# Fitting a minibinder to a Clostridioides difficile RNA methyltransferase

The starting design is a 66-residue minibinder that lays its first strand alongside a strand of its target, an RsmD family RNA methyltransferase from Clostridioides difficile. Its second helix rests across the neighboring part of the target's sheet.

Target sequence: MKVLFLNLDFKTAIDKLKLQNSKFDIIFMDPPYYKNMFIEAIEKIDNSNLLNEDGIIVVEHDTNDLFPDKICKLEKTRDKKYGNTTLTFYKMEA

Starting binder: MTIFAIDLDDPSIRYFGEGGSEQEYRVEDSDDEDLIELLRELLKDKPEEFVEEMVEVLEERLERRQ

Every structure here is a model, and each effect on binding comes from a calculation rather than a measurement.

Binder Thr2, Phe4 and Ile6 form backbone hydrogen bonds with the target between Asp25 and Asp30. On one face of this pairing, binder Ile3 touches target Phe10 and Met29, and binder Ala5 touches target Phe24. On the other, the binder helix meets a hydrophobic patch with a charged rim. Each round mutates the best binder so far, called the template.

## 1. What does L8V/E49G/R65A do?

The triple mutant is about level with the template in the prediction. Binder Val8 keeps the leucine's contacts with target Asp25, including a hydrogen bond through the backbone. In the helix, Gly49 gives up most of the contact with target Tyr82, while position 65 has no lasting partner either way. These side chains appear replaceable, but the template stays.

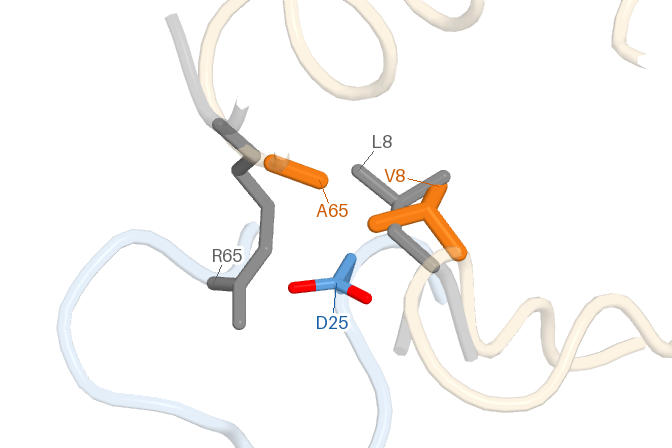
L8V and R65A are shown with target Asp25, with old side chains in gray, new ones in orange and target residues in blue. The close-ups each come from a single predicted structure, whose polar contacts are dashed; the text follows the consensus of the predictions, so the two can differ.

## 2. How does D7Y fare in the first strand?

D7Y is predicted to diminish binding. Binder Asp7 lies against target Phe24 and near target Asp25, so removing its negative charge might seem helpful. Tyrosine still touches target Phe24, but the binder shifts and its Ile3 loses target Phe10. The bulky ring may cost more than relief from repulsion returns.

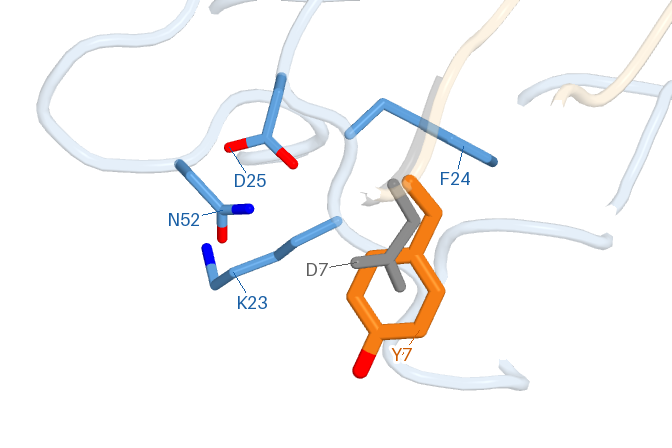
D7Y is shown with target Lys23, Phe24, Asp25 and Asn52.

## 3. What comes of A5L?

With A5L, predicted affinity is essentially unchanged. Where the strand's alanine touches only target Phe24, leucine also reaches target Leu4, Leu6, Leu17 and Ile27. However, the binder moves and its Glu22 stops packing against target Lys16, which may offset the added hydrophobic contact. The mutation is set aside.

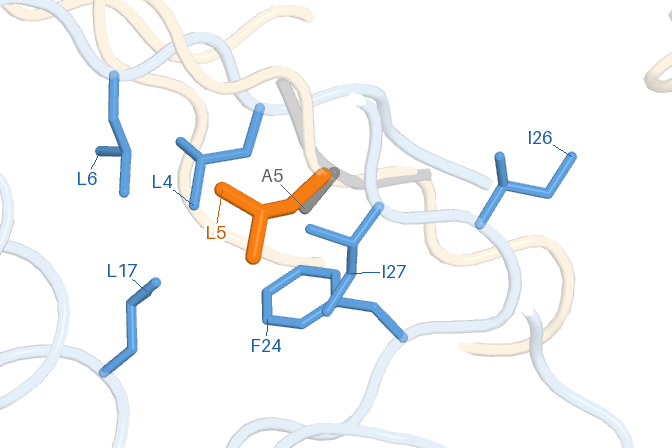
A5L appears among target Leu4, Leu6, Leu17, Phe24 and Ile27.

## 4. How does the helix take R61V?

R61V comes out behind in the prediction. Binder Arg61 hydrogen-bonds to the backbone of target Asp54 and leans on target Ile56. Valine loses both, touching target Ile26 instead as the binder changes position. The site probably benefits from arginine's reach and polar tip.

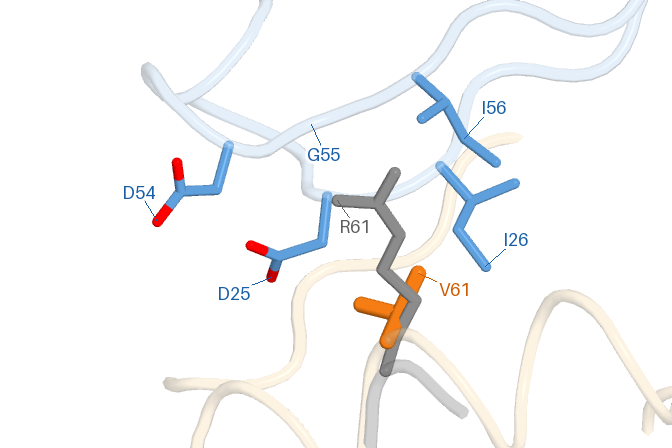
R61V is shown with target Ile26, Asp54 and Ile56.

## 5. What happens with the shorter acid of E53D?

E53D roughly ties with the template by the score and is not kept. Glu53, on the binder helix, forms salt bridges with target Arg78 and Lys80. Aspartate keeps only the lysine bridge but adds a hydrogen bond to target Tyr82, and binder Glu49 now pairs with that lysine too. The polar network seems able to rearrange.

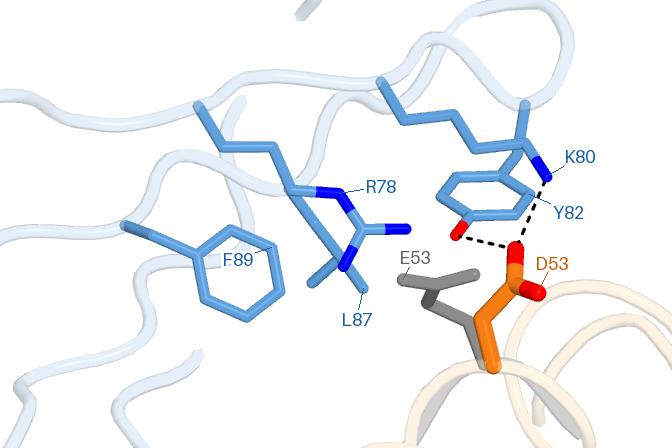
E53D is shown with target Arg78, Lys80, Tyr82 and Leu87.

## 6. And what about D9W/E53D?

The pair also leaves predicted binding about where it was. Binder Asp53 behaves as in round 5, and Trp9, in a loop, only grazes target Asp25 and Asn52. Even a large aromatic ring probably offers little when it has so little surface to cover.

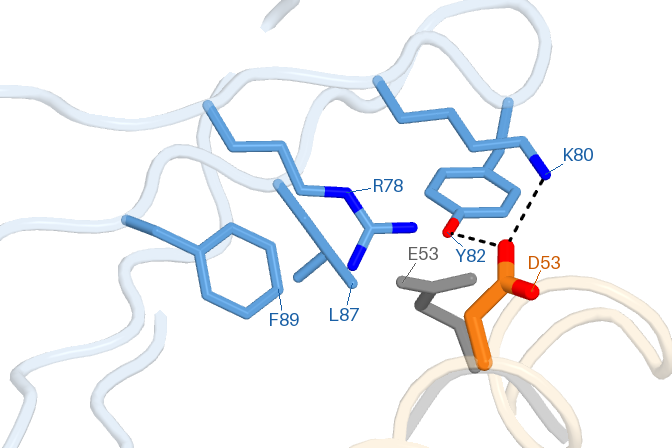
The E53D mutation of this pair appears with target Arg78, Lys80 and Tyr82.

## 7. Where does I3R/L8M lead?

Predicted affinity decreases sharply with I3R/L8M. Binder Ile3 sits against target Phe10 and Met29, whereas arginine ends up by target Phe5 and Asn7. Binder Met8 leaves target Asp25 for the target's first residue, and binder Met1 loses its hydrophobic contacts in the displaced complex. A charge in a greasy site is a likely cause, although neither mutation is tested alone.

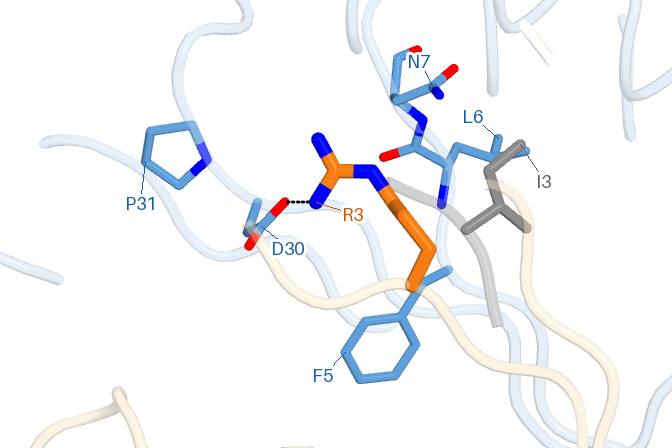
I3R is shown with the old binder laid onto the new pose, beside target Phe5, Leu6, Asn7 and Asp30.

## 8. How does A5I compare?

A5I is inferior by the score. Isoleucine keeps target Phe24 and adds target Leu4 and Ile27, but the binder shifts, making new backbone bonds to the target's N-terminal segment while binder Thr2 loses a hydrogen bond to target Asp30. Since leucine is tolerated here, branching next to the backbone is a likelier problem than size.

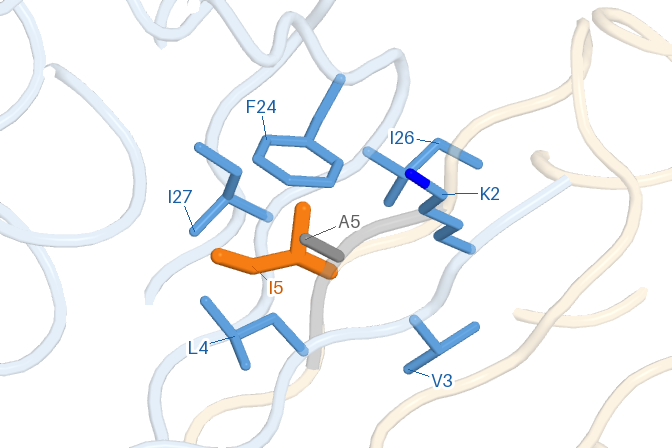
A5I appears with target Val3, Leu4, Phe24 and Ile27.

## 9. What do the two methionines of F4M/E53M change?

F4M/E53M makes little difference to predicted binding. Binder Met4 preserves both the backbone pairing and the side-chain contact with target Phe28. Met53 gives up the helix's salt bridges at that position but lies against target Lys80, Tyr82 and Leu87. Neither the ring nor the charge looks indispensable, at least in this combination.

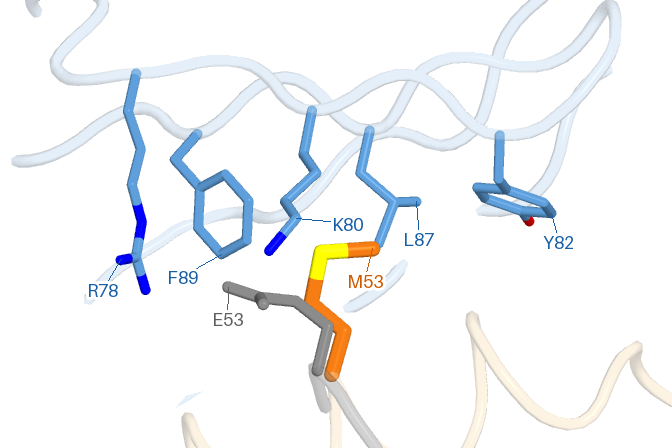
E53M is shown with target Arg78, Lys80, Tyr82 and Leu87.

## 10. How does the strand respond to F4Y/I6L?

This variant falls behind the template in the prediction. Both binder residues keep their earlier partners, while Tyr4 adds contacts with target Leu4 and Phe5, and Leu6 adds target Val3. The contacts do not explain the decline, and it cannot be assigned to either mutation.

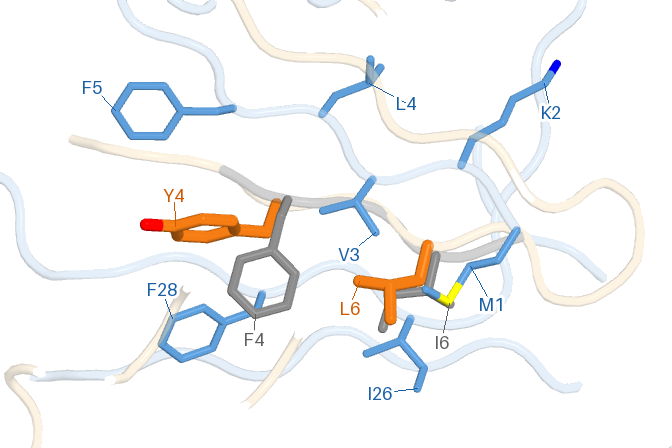
F4Y and I6L appear with target Val3, Leu4, Phe5, Ile26 and Phe28.

## 11. What is the effect of D7Q/F16Y/M54A?

Together they are predicted to diminish binding. The binder moves, and its Gln7 bonds to the backbone of target Lys2 and Lys23. Tyr16, on the binder's second strand, loses the phenylalanine's hold on target Ala13 and Leu17, and Ala54 in the helix no longer reaches target Val58. Lost hydrophobic packing is a plausible reason.

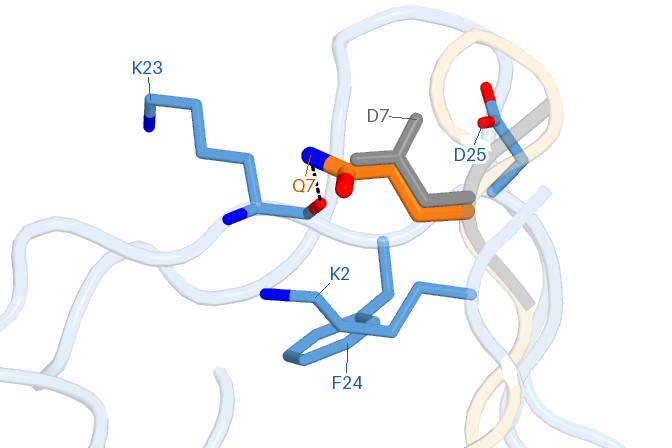
D7Q is shown with target Lys2, Lys23, Phe24 and Asp25.

## 12. How does A5S/E22D turn out?

Predicted affinity decreases with A5S/E22D. Binder Ser5 still touches target Phe24 but hydrogen-bonds to the backbone of target Lys2 in a shifted arrangement. On the binder's third strand, the shorter Asp22 loses the salt bridge to target Lys16. Either the polar group in a hydrophobic site or the missing bridge could be responsible.

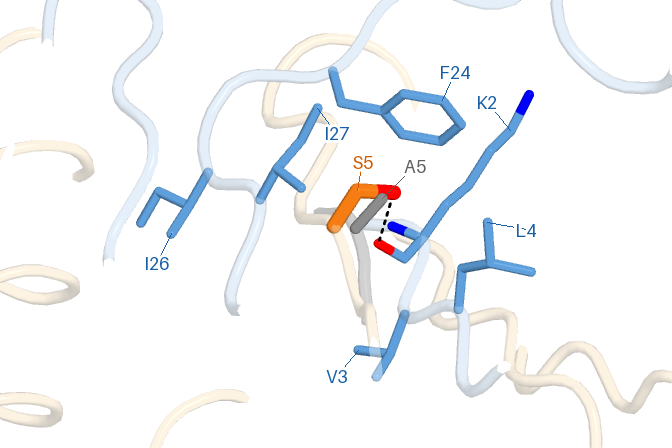
A5S appears with target Lys2, Val3 and Phe24.

## 13. What follows from F4L/G19D/M54L?

The combination comes out ahead in the prediction and becomes the template. Binder Leu4 retains target Phe28, Leu54 retains target Phe28 and Val58, and the loop residue Asp19 merely brushes target Phe5 and Leu6. Elsewhere, binder Met1 gains target Met37 and Ala41, and binder Leu58 gains target Ile26. The leucines may fit more comfortably around the target's ring, but no single mutation can take the credit.

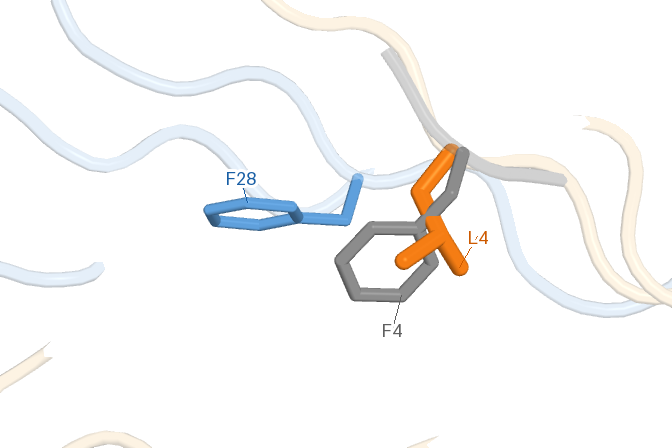
F4L is shown beside target Phe28.

## 14. What does I6T/D19E/E22K bring?

I6T/D19E/E22K is far inferior by the score, and the model cannot place the binder reliably. In the template, binder Ile6 rests on target Ile26, and binder Glu22 pairs with target Lys16. Threonine would make the first contact more polar and lysine would turn the second repulsive, though without a dependable structure both explanations remain inferences.

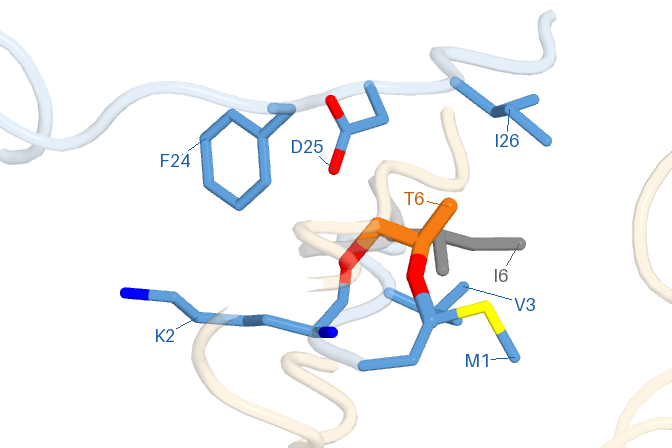
I6T is shown with target Phe24, Asp25 and Ile26.

## 15. How does A5L/F16I play out?

A5L/F16I is predicted to boost binding and is carried forward. Binder Leu5 extends from target Phe24 to target Leu17 and Ile27, while binder Ile16 keeps target Ala13 and lets go of target Leu17. The smaller residue at 16 may make room for the larger one at 5. That would fit the neutral result of A5L in round 3, but the template has also changed since then.

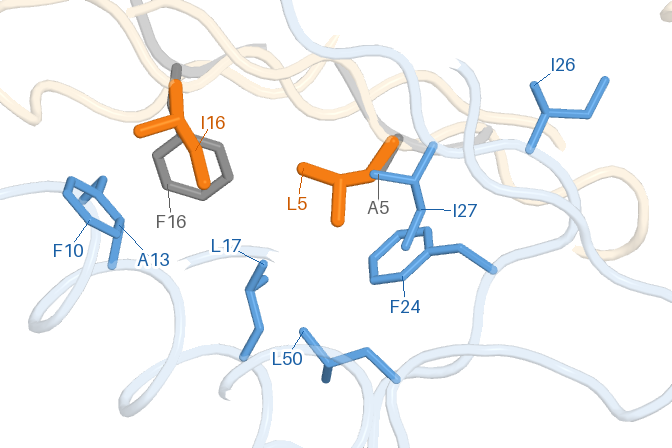
A5L and F16I appear with target Ala13, Leu17, Phe24 and Ile27.

## 16. What is the verdict on L4E/L5Y/E22K?

This set comes out far behind in the prediction, with no trustworthy placement of the binder. Glutamate would put a charge against target Phe28, and tyrosine might crowd the site between target Leu17, Phe24 and Ile27. E22K again removes the acid that pairs with target Lys16. Both variants carrying it fare very poorly, but both also alter the pairing strand, so its share is unknown.

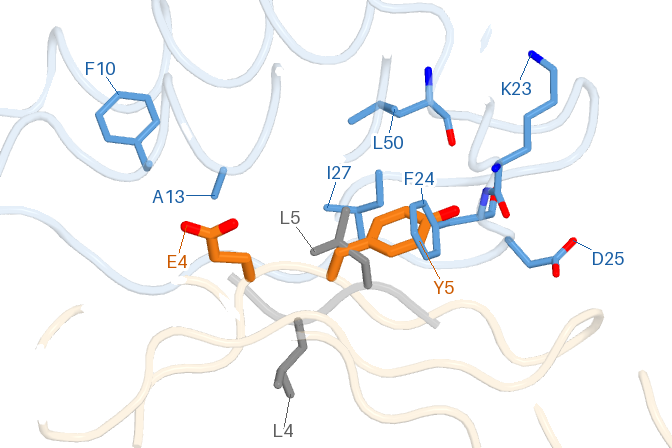
L4E and L5Y are shown with the variant laid onto the earlier design's pose, near target Phe10, Ala13, Phe24 and Ile27.

## 17. What does F50I do in the helix?

Predicted affinity increases with F50I, and the mutation is kept. Binder Phe50 touches target Phe28, Glu60 and Leu87, whereas isoleucine sits against target Tyr82 and Leu87. Binder Lys46 gains contact with target Asp30, as does binder Glu53 with target Phe89. The more compact side chain may let the helix settle better onto the sheet.

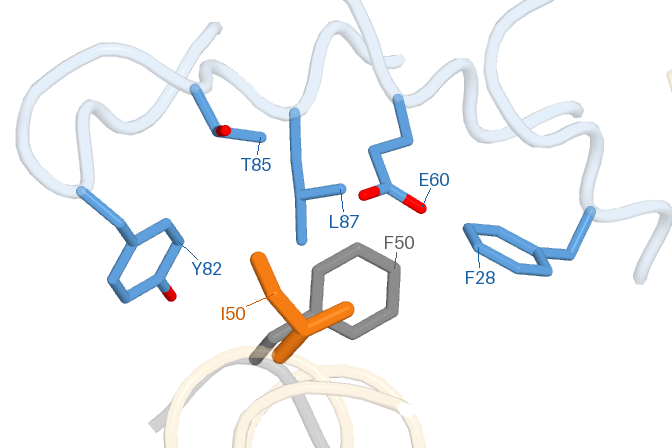
F50I is shown with target Phe28, Glu60, Tyr82 and Leu87.

## What this target wants from a binder

The best design carries F4L/A5L/F16I/G19D/F50I/M54L. It comes out far ahead of the start in the prediction, and its interface is modelled with confidence.

Final binder: MTILLIDLDDPSIRYIGEDGSEQEYRVEDSDDEDLIELLRELLKDKPEEIVEELVEVLEERLERRQ

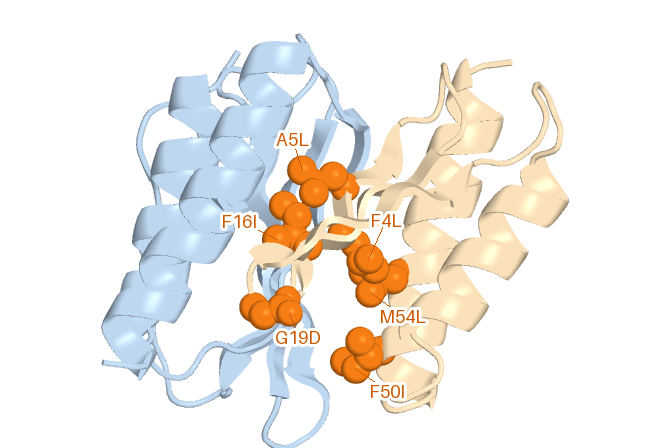
The final complex is shown with the target in pale blue, the binder in pale orange and side chains that differ from the start as orange spheres.

The predictions favor a binder strand that pairs with the target from Asp25 to Asp30 and carries aliphatic side chains on both faces. Binder Met1 and Ile3 cover target Met29, Leu4 meets target Phe28, and Ile6 meets target Ile26. Binder Leu5, accompanied by Ile16, fills the site formed by target Leu17, Phe24 and Ile27.

On the helix, they favor medium-sized hydrophobic residues, with Ile50 against target Tyr82 and Leu87, and Leu54 against target Phe28 and Val58. Long polar side chains line the rim: binder Arg61 reaches the backbone of target Asp54, and binder Lys46 bridges to target Asp30 and Glu60. Binder position 53 is more forgiving, accepting either acid or, alongside F4M, methionine.

The predictions disfavor variants that put charged or polar residues at binder positions 3 to 6, or that shorten or reverse the acid at 22, although that evidence comes from combined mutations. Isoleucine at 5, tyrosine at 7 and valine at 61 each lower predicted affinity alone. New contacts are a poor guide when they come with a shift of the whole binder, since no such variant comes out ahead.